# Reading a Helical Minibinder Against a PD(D/E)XK Endonuclease Domain

The target is a PD(D/E)XK endonuclease domain-containing protein from Pseudomonadota, possibly one domain of a longer chain. The family is named for a conserved nuclease motif.

Target sequence: MTIATRPAQIVGNIGLYHACYKLSVHNWNVMPTSRNARGVDIICFSLDGARMLSMQVKTLSKRTAVPMGTNLDKIMGDFWIIVAGIALPDGPITYILLPHEVRAMTVQAKTGSYWLQHKHYATDAFKEAWGRIGSGH

The binder is a 75-residue, three-helix minibinder.

Starting design: SPVYNFDYESLRNANQFFPALVRAYFSGDRESLRELRRIAREQIERSSGEFRNIAQIFLDMAEDLIQSLEEEARQ

Here is the predicted structure of the unmutated complex.
């Protein structure tokens, strides 16, 4: 048995909880946003309060492409976090990107919608690369 | 049934809690989710600072997942 279909909002929430947990383990104070109109999903700051970072989080049940819609102006934040494969037996793998990397790797399909392909984001450079964000110390 | 041996005061051991919540959710196993919720509540009482914040994240997750399955059952 592999996957029951679950609501997309709850799948997204699971990825958000995961990212918040991982950032906390790396000593960030973490404030998930609730229905933020700007599209930022997490605000975090260092323990001394001197640094503040914003994150977008995308969650995938499996290891698939991220749908980017038709408007790449929605790509924002200091970091972009992809939590892939939350429904898989091996558990999720998280990828840490920068918005400009997301824009550079996103490809437009014939239908006009944009996609960030798994093969482009799932590389060793991004895999569990929490060091790119750093520590909240 | 799996045995959940967690130590929230050790950041390494919190990694076991997230997969357990996810497995229970995708299996529709509300009983396991309720047990994980109880454990998270206990850890909040026993923890402070950063470790309590981590336990709170898992409590919020457990409650969200339980509510989702309960709403599905009403349909």
């Amino acid at each position: 048995m592999t996957i029951a279909t679950r609501p997309a909002q709850i799948v997204g929430n699971i990825g958000l909880y995961h990212a918040c947990y991982k950032l906390s383990v790396h000593n960030w104070n973490v404030m998930p946003t609730s229905r933020n109109a700007r599209g930022v999903d997490i605000i975090c700051f260092s323990l001394d309060g001197a640094r503040m970072l914003s994150m977008q989080v995308k969650t995938l049940s499996k290891r698939t492409a991220v749908p980017m819609g038709t408007n790449l102006d929605k790509i924002m934040g200091d970091f972009w976090i992809i939590v892939a494969g939350i429904a898989l037996p091996d558990g999720p793998i998280t990828y840490i990107l920068l918005p400009h990397e997301v824009r550079a790797m996103t490809v437009q399909a014939k239908t006009g919608s944009y996609w960030l392909q798994h093969k482009h984001y799932a590389t060793d450079a991004f895999k569990e690369a929490w060091g790119r964000i750093g520590s909240g110390h | 049934s799996p045995v959940y041996n967690f130590d929230y005061e050790s950041l390494r051991n919190a990694n076991q809690f997230f997969p357990a919540l996810v497995r229970a959710y995708f299996s529709g196993d509300r009983e396991s989710l309720r047990e994980l919720r109880r454990i998270a509540r206990e850890q909040i009482e026993r923890s402070s600072g950063e470790f309590r914040n981590i336990a709170q994240i898992f409590l919020d997750m457990a409650e969200d997942l339980i509510q989702s399955l309960e709403e599905e059952a009403r349909q």

In the starting model, binder helices 1 and 3 lie against the target, while helix 2 makes no listed contact. On helix 1, F18 sits against the target's I14, H18 and P92. Y25 and F26 cover the target's R6 and its greasy neighbors, and N15 hydrogen-bonds to the target's Y21. On helix 3, I54, I57, F58, M61 and L65 form a mostly greasy stripe facing the target's I14, Y17, C20, Y21 and S24. Polar contacts join in: D64 with the target's N13 and Y17, and E72 in a salt bridge with its R6.

Every structure here is a computer model, and every effect on binding is a prediction drawn from such models, not a measurement.

Each round mutates the current lead, and a mutant replaces it only if it is a better predicted binder.

## 1. Positions 15, 22 and 65

The mutations are N to D at position 15, V to A at position 22 and L to V at position 65. In the starting design, N15 hydrogen-bonds to the target's Y21 through both backbone and side chain, V22 grazes the target's I14 and I86, and L65 rests against I14.

Together they are predicted to destabilize the complex by a large margin, so the starting design stays the lead. The model finds no trustworthy placement for the mutant, so there are no new contacts to read. Two of the changes trim greasy side chains, which may weaken the packing, but the trio cannot be separated here.

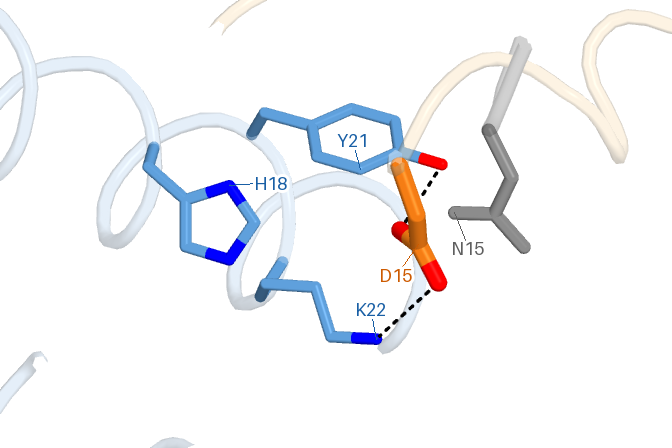
Close-up of N to D at binder position 15, with the old side chain in gray, the new one in orange and the target's H18, Y21 and K22 in blue. Dashes in these pictures mark polar contacts in a single prediction; the description keeps to bonds found in a majority of the models.

## 2. Positions 14, 50 and 58

Now A becomes F at position 14, E becomes I at position 50 and F becomes M at position 58. A14 and F58 both lie against the target's Y21, while E50 makes only a light contact with its N27.

The triple mutant is a far poorer predicted binder, and the starting design remains the lead. F14 and M58 still meet the target's Y21, and I50 now leans on its S24. One possible reason is that isoleucine cannot hydrogen-bond through its side chain in a partly polar spot, but any of the three could be at fault.

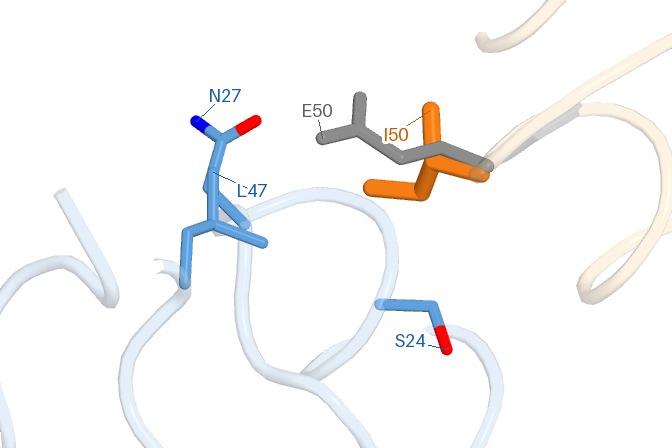
Close-up of E to I at binder position 50, with the target's S24, N27 and L47.

## 3. Position 15

N to D at position 15 returns, this time alone. The asparagine has the same two kinds of hydrogen bond to the target's Y21 as before.

This mutant is predicted to stabilize the complex, and it becomes the current lead. D15 keeps a hydrogen bond to the target's Y21 but loses the one from its backbone, and F26 gives up its contact with the target's I3. The contacts shrink, so they do not explain the gain. The result does suggest that the trouble in round 1 came from V22A, L65V or the combination, not from D15 by itself.

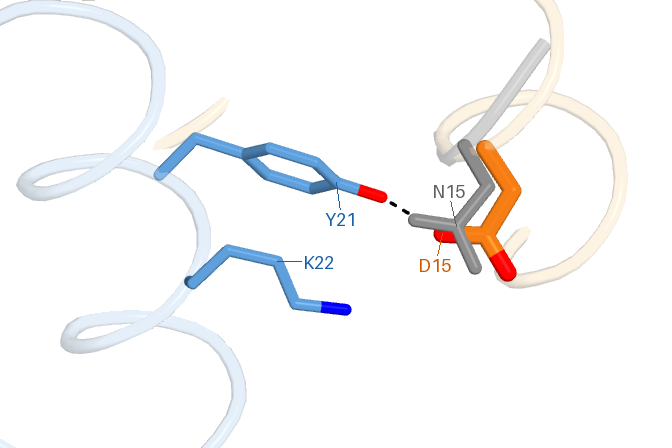
Close-up of N to D at binder position 15, with the target's Y21 and K22.

## 4. Position 50

The mutation is E to D at position 50. In the lead, E50 only brushes the target's S24 and N27.

The predicted binding hardly moves, and the lead is kept. D50 now hydrogen-bonds to the target's N27. Aspartate carries the same charge as glutamate on a shorter side chain, so a small net effect is reasonable.

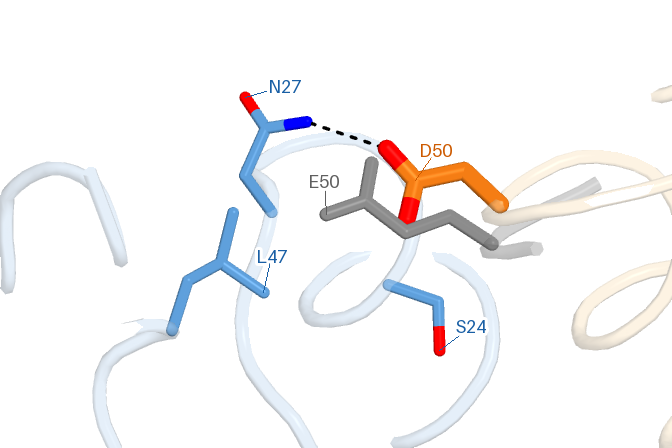
Close-up of E to D at binder position 50, with the target's S24, N27 and L47.

## 5. Positions 14, 25 and 64

Here A becomes V at position 14, Y becomes W at position 25 and D becomes Q at position 64. A14 lightly touches the target's Y21. Y25 hydrogen-bonds to R6 through its backbone and covers R6, I10 and I14. D64 hydrogen-bonds to the target's N13 and Y17.

As a predicted binder, the triple mutant is about level with the lead, which stays. W25 keeps all of the tyrosine's contacts and adds the target's P7 and V11. Q64 holds on to N13 but swaps Y17 for I10. Elsewhere, the binder's Y8 gains hydrogen bonds to the target's N27 and the backbone of its V25. Tryptophan, like tyrosine, is a large aromatic, which may be why the site accepts it.

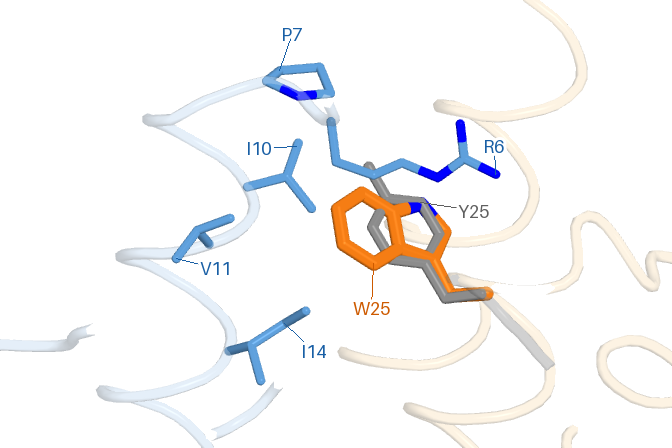
Close-up of Y to W at binder position 25, with the target's R6, P7, I10, V11 and I14.

## 6. Positions 18, 61 and 65

The mutations are F to E at position 18, M to F at position 61 and L to M at position 65. F18 covers the target's I14, H18 and P92, M61 sits on I14 and Y17, and L65 meets I14.

The set is predicted to destabilize the complex strongly, and the lead stands. E18 hydrogen-bonds to the target's H18 but leaves I14 and P92. F61 and M65 also lose I14, and Y25 lets go of R6. A charged side chain probably suits this greasy patch poorly, though the three changes cannot be told apart.

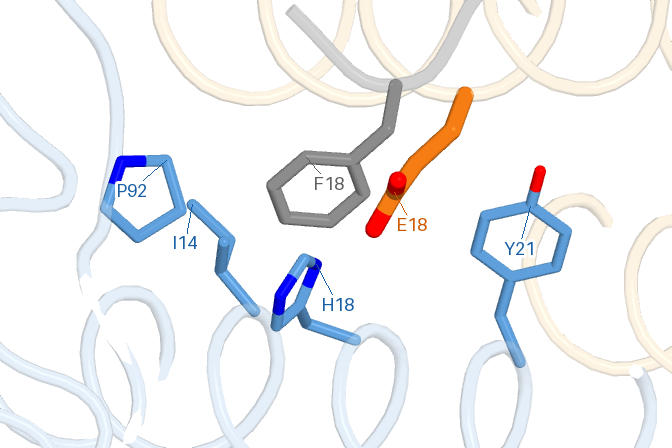
Close-up of F to E at binder position 18, with the target's I14, H18, Y21 and P92.

## 7. Position 28

G becomes L at position 28, in the loop after helix 1. The glycine has only a light contact with the target's R6.

This one change makes a far poorer predicted binder, so the lead is unchanged. The model does not settle on a dependable pose, which leaves no new contacts to compare. Leucine is much bulkier than glycine, and the tight loop may not have room for it.

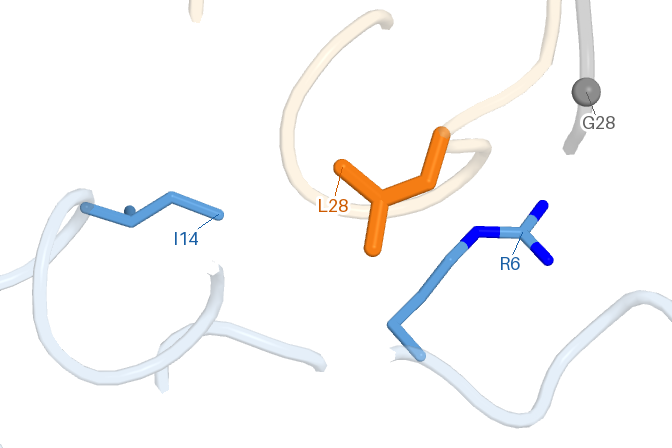
Close-up of G to L at binder position 28, laid onto the earlier design's pose, with the target's R6 and I14.

## 8. Positions 18, 60 and 69

The trio is F to L at position 18, D to R at position 60 and L to I at position 69. F18 has its usual contacts with the target's I14, H18 and P92, D60 lightly touches Y17, and L69 skims R6.

A large predicted loss follows, and the lead remains. L18 reaches only the target's H18, R60 rests on Y17, and I69 does no more than L69 did. F26 also loses its backbone hydrogen bond to R6. Leucine is smaller than phenylalanine and has no ring, which may leave I14 and P92 uncovered, but the other two changes share the result.

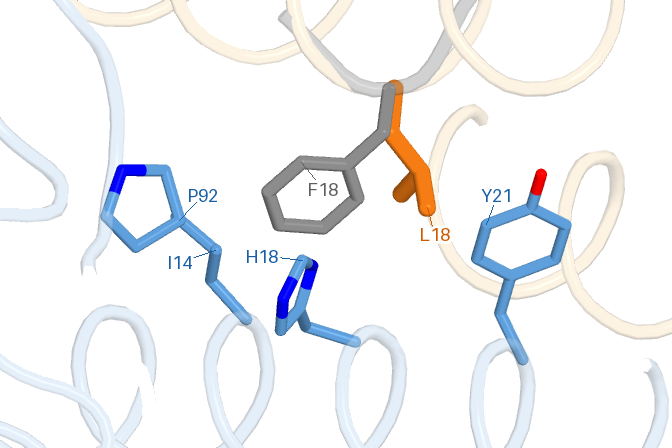
Close-up of F to L at binder position 18, with the target's I14, H18, Y21 and P92.

## 9. Position 25

Y becomes L at position 25, with nothing else altered. The tyrosine hydrogen-bonds to the target's R6 through its backbone and packs against R6, I10 and I14.

The mutant is a much poorer predicted binder, and the lead holds. No reliable pose emerges, so its contacts cannot be read. Leucine is greasy but smaller and not aromatic, which suggests that grease alone is not enough here.

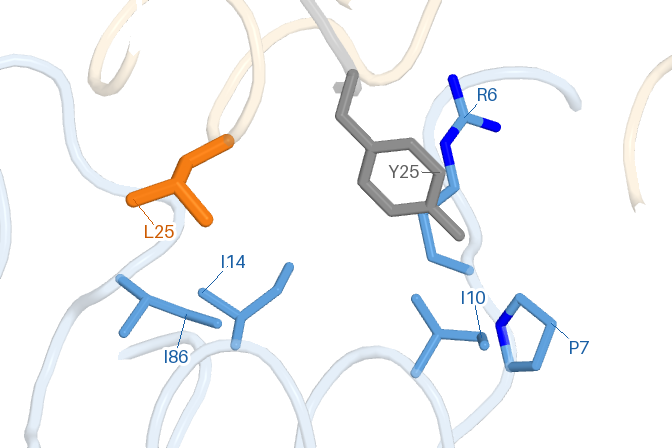
Close-up of Y to L at binder position 25, laid onto the earlier design's pose, with the target's R6, P7, I10, I14 and I86.

## 10. Positions 3, 27 and 50

The mutations are V to N at position 3, S to E at position 27 and E to K at position 50. V3 has no lasting contact with the target, S27 lightly touches its I3 and R6, and E50 brushes its S24 and N27.

Together they are predicted to stabilize the complex, and the triple mutant becomes the current lead. The side chain of K50 hydrogen-bonds to the target's N27 and to the backbone of its V25. N3 still touches nothing, and E27 only grazes R6. The lysine's new hydrogen bonds are the likeliest reason, but no round tests it alone.

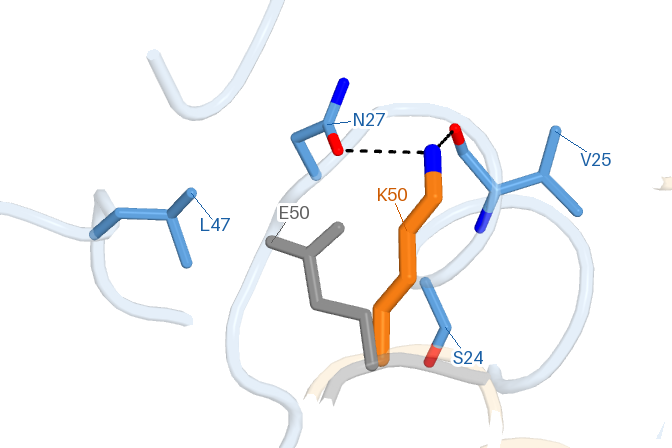
Close-up of E to K at binder position 50, with the target's S24, V25, N27 and L47.

## 11. Positions 13, 53 and 68

In the binder, N becomes Q at position 13, N becomes A at position 53 and S becomes H at position 68. The binder's N13 has no steady partner, N53 lightly touches the target's N29, and S68 sits on its I10.

Predicted binding stays about where it was, and so does the lead. H68 covers the target's P7 as well as I10, while A53 touches nothing. D64 loses its hydrogen bond to the target's N13 and its packing on Y17. The larger histidine's extra contact may be offset by those losses.

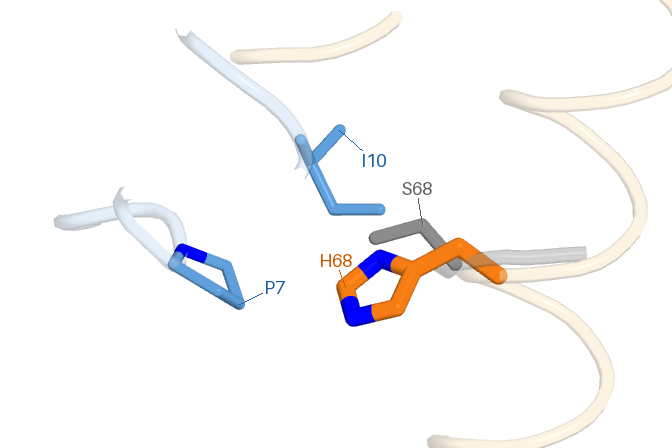
Close-up of S to H at binder position 68, with the target's P7 and I10.

## 12. Position 64

D becomes L at position 64. The aspartate hydrogen-bonds to the target's N13 and Y17 and also packs on Y17.

The swap is predicted to be nearly neutral, and the lead is retained. L64 packs against the target's I10 and N13 instead. Greasy contact may make up for the lost hydrogen bonds.

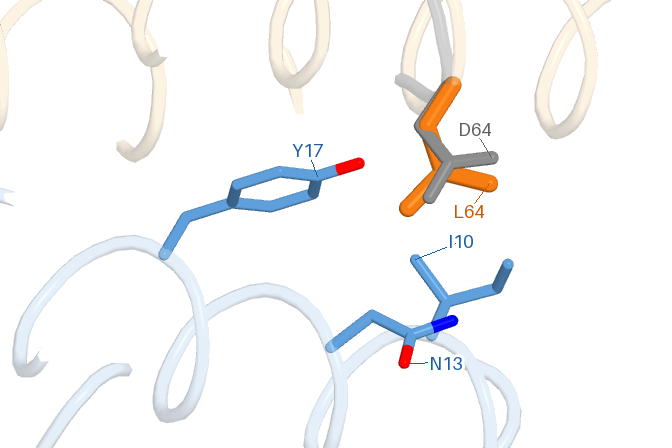
Close-up of D to L at binder position 64, with the target's I10, N13 and Y17.

## 13. Position 61

M becomes S at position 61. The methionine fills space against the target's I14 and Y17.

This mutation alone is predicted to destabilize the complex heavily, and the lead stays. S61 still meets Y17 but no longer I14, and F18 trades the target's P92 for Y17. Serine is small and polar, so it probably leaves a greasy site underfilled.

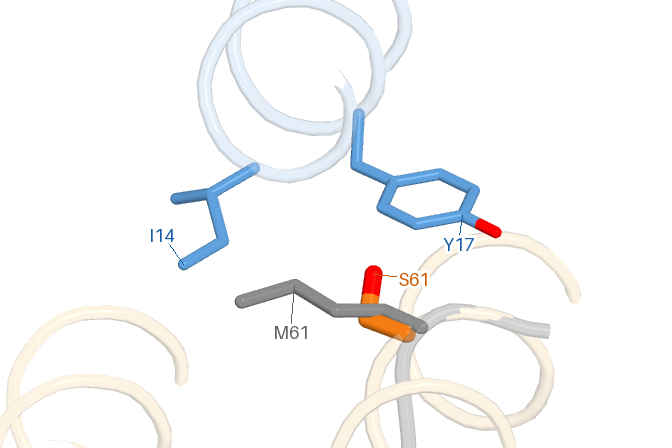
Close-up of M to S at binder position 61, with the target's I14 and Y17.

## 14. Position 60

D becomes Q at position 60. In the lead, D60 packs on the target's Y17 and hydrogen-bonds to it through its backbone.

The mutant is predicted to bind about as well as the lead, which is not replaced. Q60 still packs on Y17, but the backbone hydrogen bond is gone, as is the one from D64 to the target's N13. The packing that remains may be what matters most here.

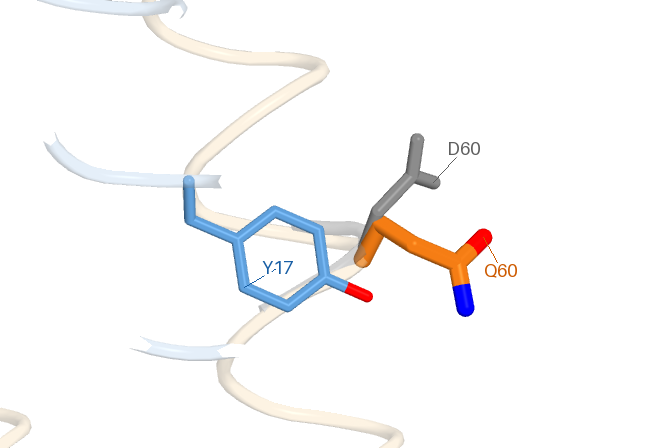
Close-up of D to Q at binder position 60, with the target's Y17.

## 15. Positions 18, 22 and 57

The changes are F to Q at position 18, V to E at position 22 and I to L at position 57. F18 covers the target's I14, H18, Y21 and P92, V22 grazes I14 and I86, and I57 packs on Y17, C20 and Y21.

The result is a far poorer predicted binder, and the lead is untouched. The model offers no pose worth reading. Two greasy side chains become polar or charged beside I14, a plausible cause, though the change at position 57 cannot be cleared.

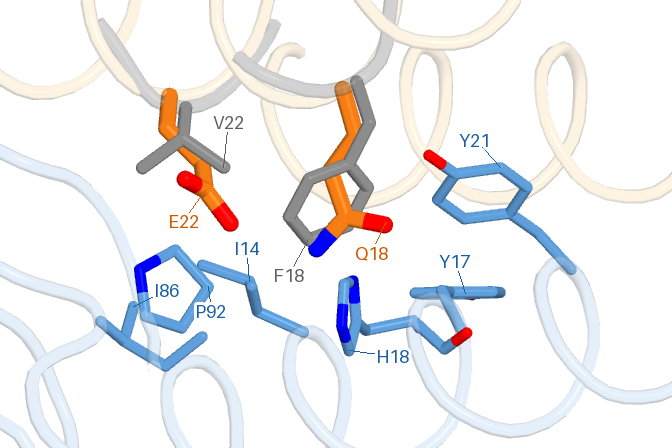
Close-up of F to Q at position 18 and V to E at position 22 of the binder, laid onto the earlier design's pose, with the target's I14, Y17, H18, Y21, I86 and P92.

## 16. Positions 9, 39 and 68

E becomes S at position 9, I becomes V at position 39 and S becomes H at position 68. Neither E9 nor I39 has a steady contact with the target, and S68 rests on its I10.

No clear change in binding is predicted, and the lead carries on. H68 again spans the target's P7 and I10, while D64 again loses its hydrogen bond to the target's N13. Since positions 9 and 39 lie away from the interface, a small effect from them is unsurprising.

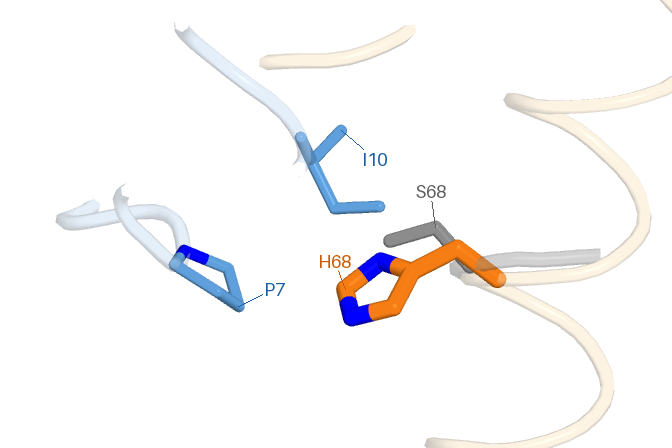
Close-up of S to H at binder position 68, with the target's P7 and I10.

## 17. Positions 25, 26 and 57

This round combines Y to R at position 25, F to L at position 26 and I to H at position 57. Y25 and F26 each hydrogen-bond to the target's R6 through the backbone. Y25 also covers I10 and I14, F26 covers I86 and A87, and I57 packs on Y17, C20 and Y21.

The complex is predicted to be strongly destabilized, so the lead survives. Once more there is no dependable pose. R25 would put a positive charge near the target's own R6, which is probably unfavorable, but the three effects are entangled.

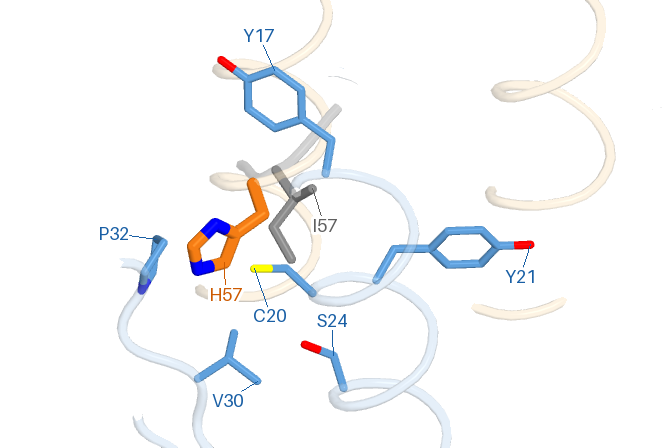
Close-up of I to H at binder position 57, laid onto the earlier design's pose, with the target's Y17, C20, Y21, S24, V30 and P32.

## 18. Positions 14, 58 and 69

A becomes Y at position 14, F becomes M at position 58 and L becomes V at position 69. A14 lightly touches the target's Y21, F58 packs on it, and L69 skims R6.

The mutant is neither a clearly better nor a clearly poorer predicted binder, and the lead is kept. Y14 packs on the target's H18 and Y21 and hydrogen-bonds to H18. In exchange, M58 touches nothing, F26 loses its backbone hydrogen bond to R6, and M61 loses I14. Gains from the large aromatic may simply be cancelled by these losses.

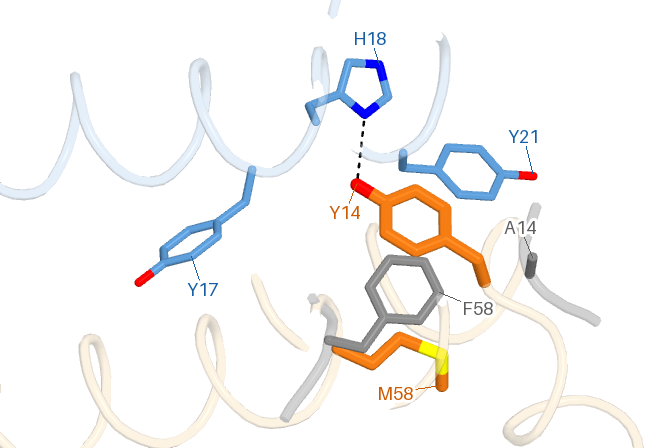
Close-up of A to Y at position 14 and F to M at position 58 of the binder, with the target's Y17, H18 and Y21.

## The final design

The best design is the lead from round 10. It differs from the start by V3N, N15D, S27E and K at position 50 in place of E, and it is a better predicted binder than the starting design.

Final design: SPNYNFDYESLRNADQFFPALVRAYFEGDRESLRELRRIAREQIERSSGKFRNIAQIFLDMAEDLIQSLEEEARQ

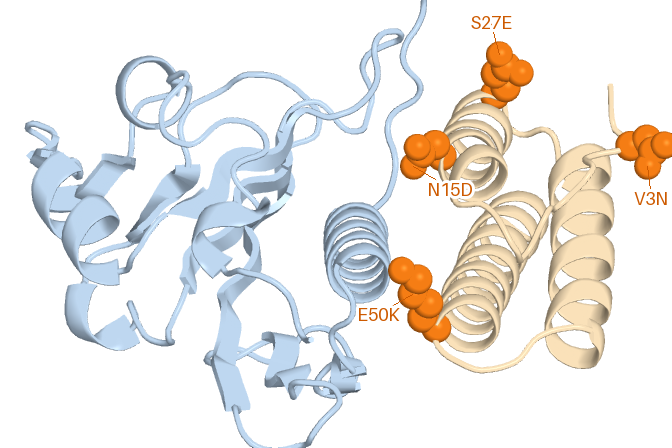
The whole final complex, with the target in pale blue, the binder in pale orange and the side chains that differ from the start as orange spheres.

## What this target wants from a binder

The predictions favor a greasy, well-filled core facing the target's I14, Y17 and Y21, with polar contacts around it. Position 61 gives clear evidence: methionine fits, and serine alone is costly. Position 25 wants a large aromatic, since leucine alone fails, while tryptophan is tolerated alongside other changes.

Position 18 appears to want phenylalanine. Glutamate, leucine and glutamine all appear in strongly weakened designs, but always with other mutations. The same doubt covers positions 22, 26, 57 and 65, where keeping the original greasy residues is the cautious choice.

At the polar edge, aspartate at position 15 is favored on its own evidence, though the contacts do not say why. Lysine at position 50 is promising for its hydrogen bonds to the target's N27 and V25, but it arrived with two other changes. Position 64 accepts either aspartate or leucine, and position 60 accepts glutamine. Histidine at position 68 shows no clear benefit in either of its combinations.

Above all, the predictions advise against shrinking the side chain at position 61, giving up the aromatic at position 25 or adding bulk at the loop glycine, G28. Polar or charged side chains facing the target's I14 and P92 also look risky. E72, L11 and I54 contact the target in the final model but were never varied, so their importance remains open.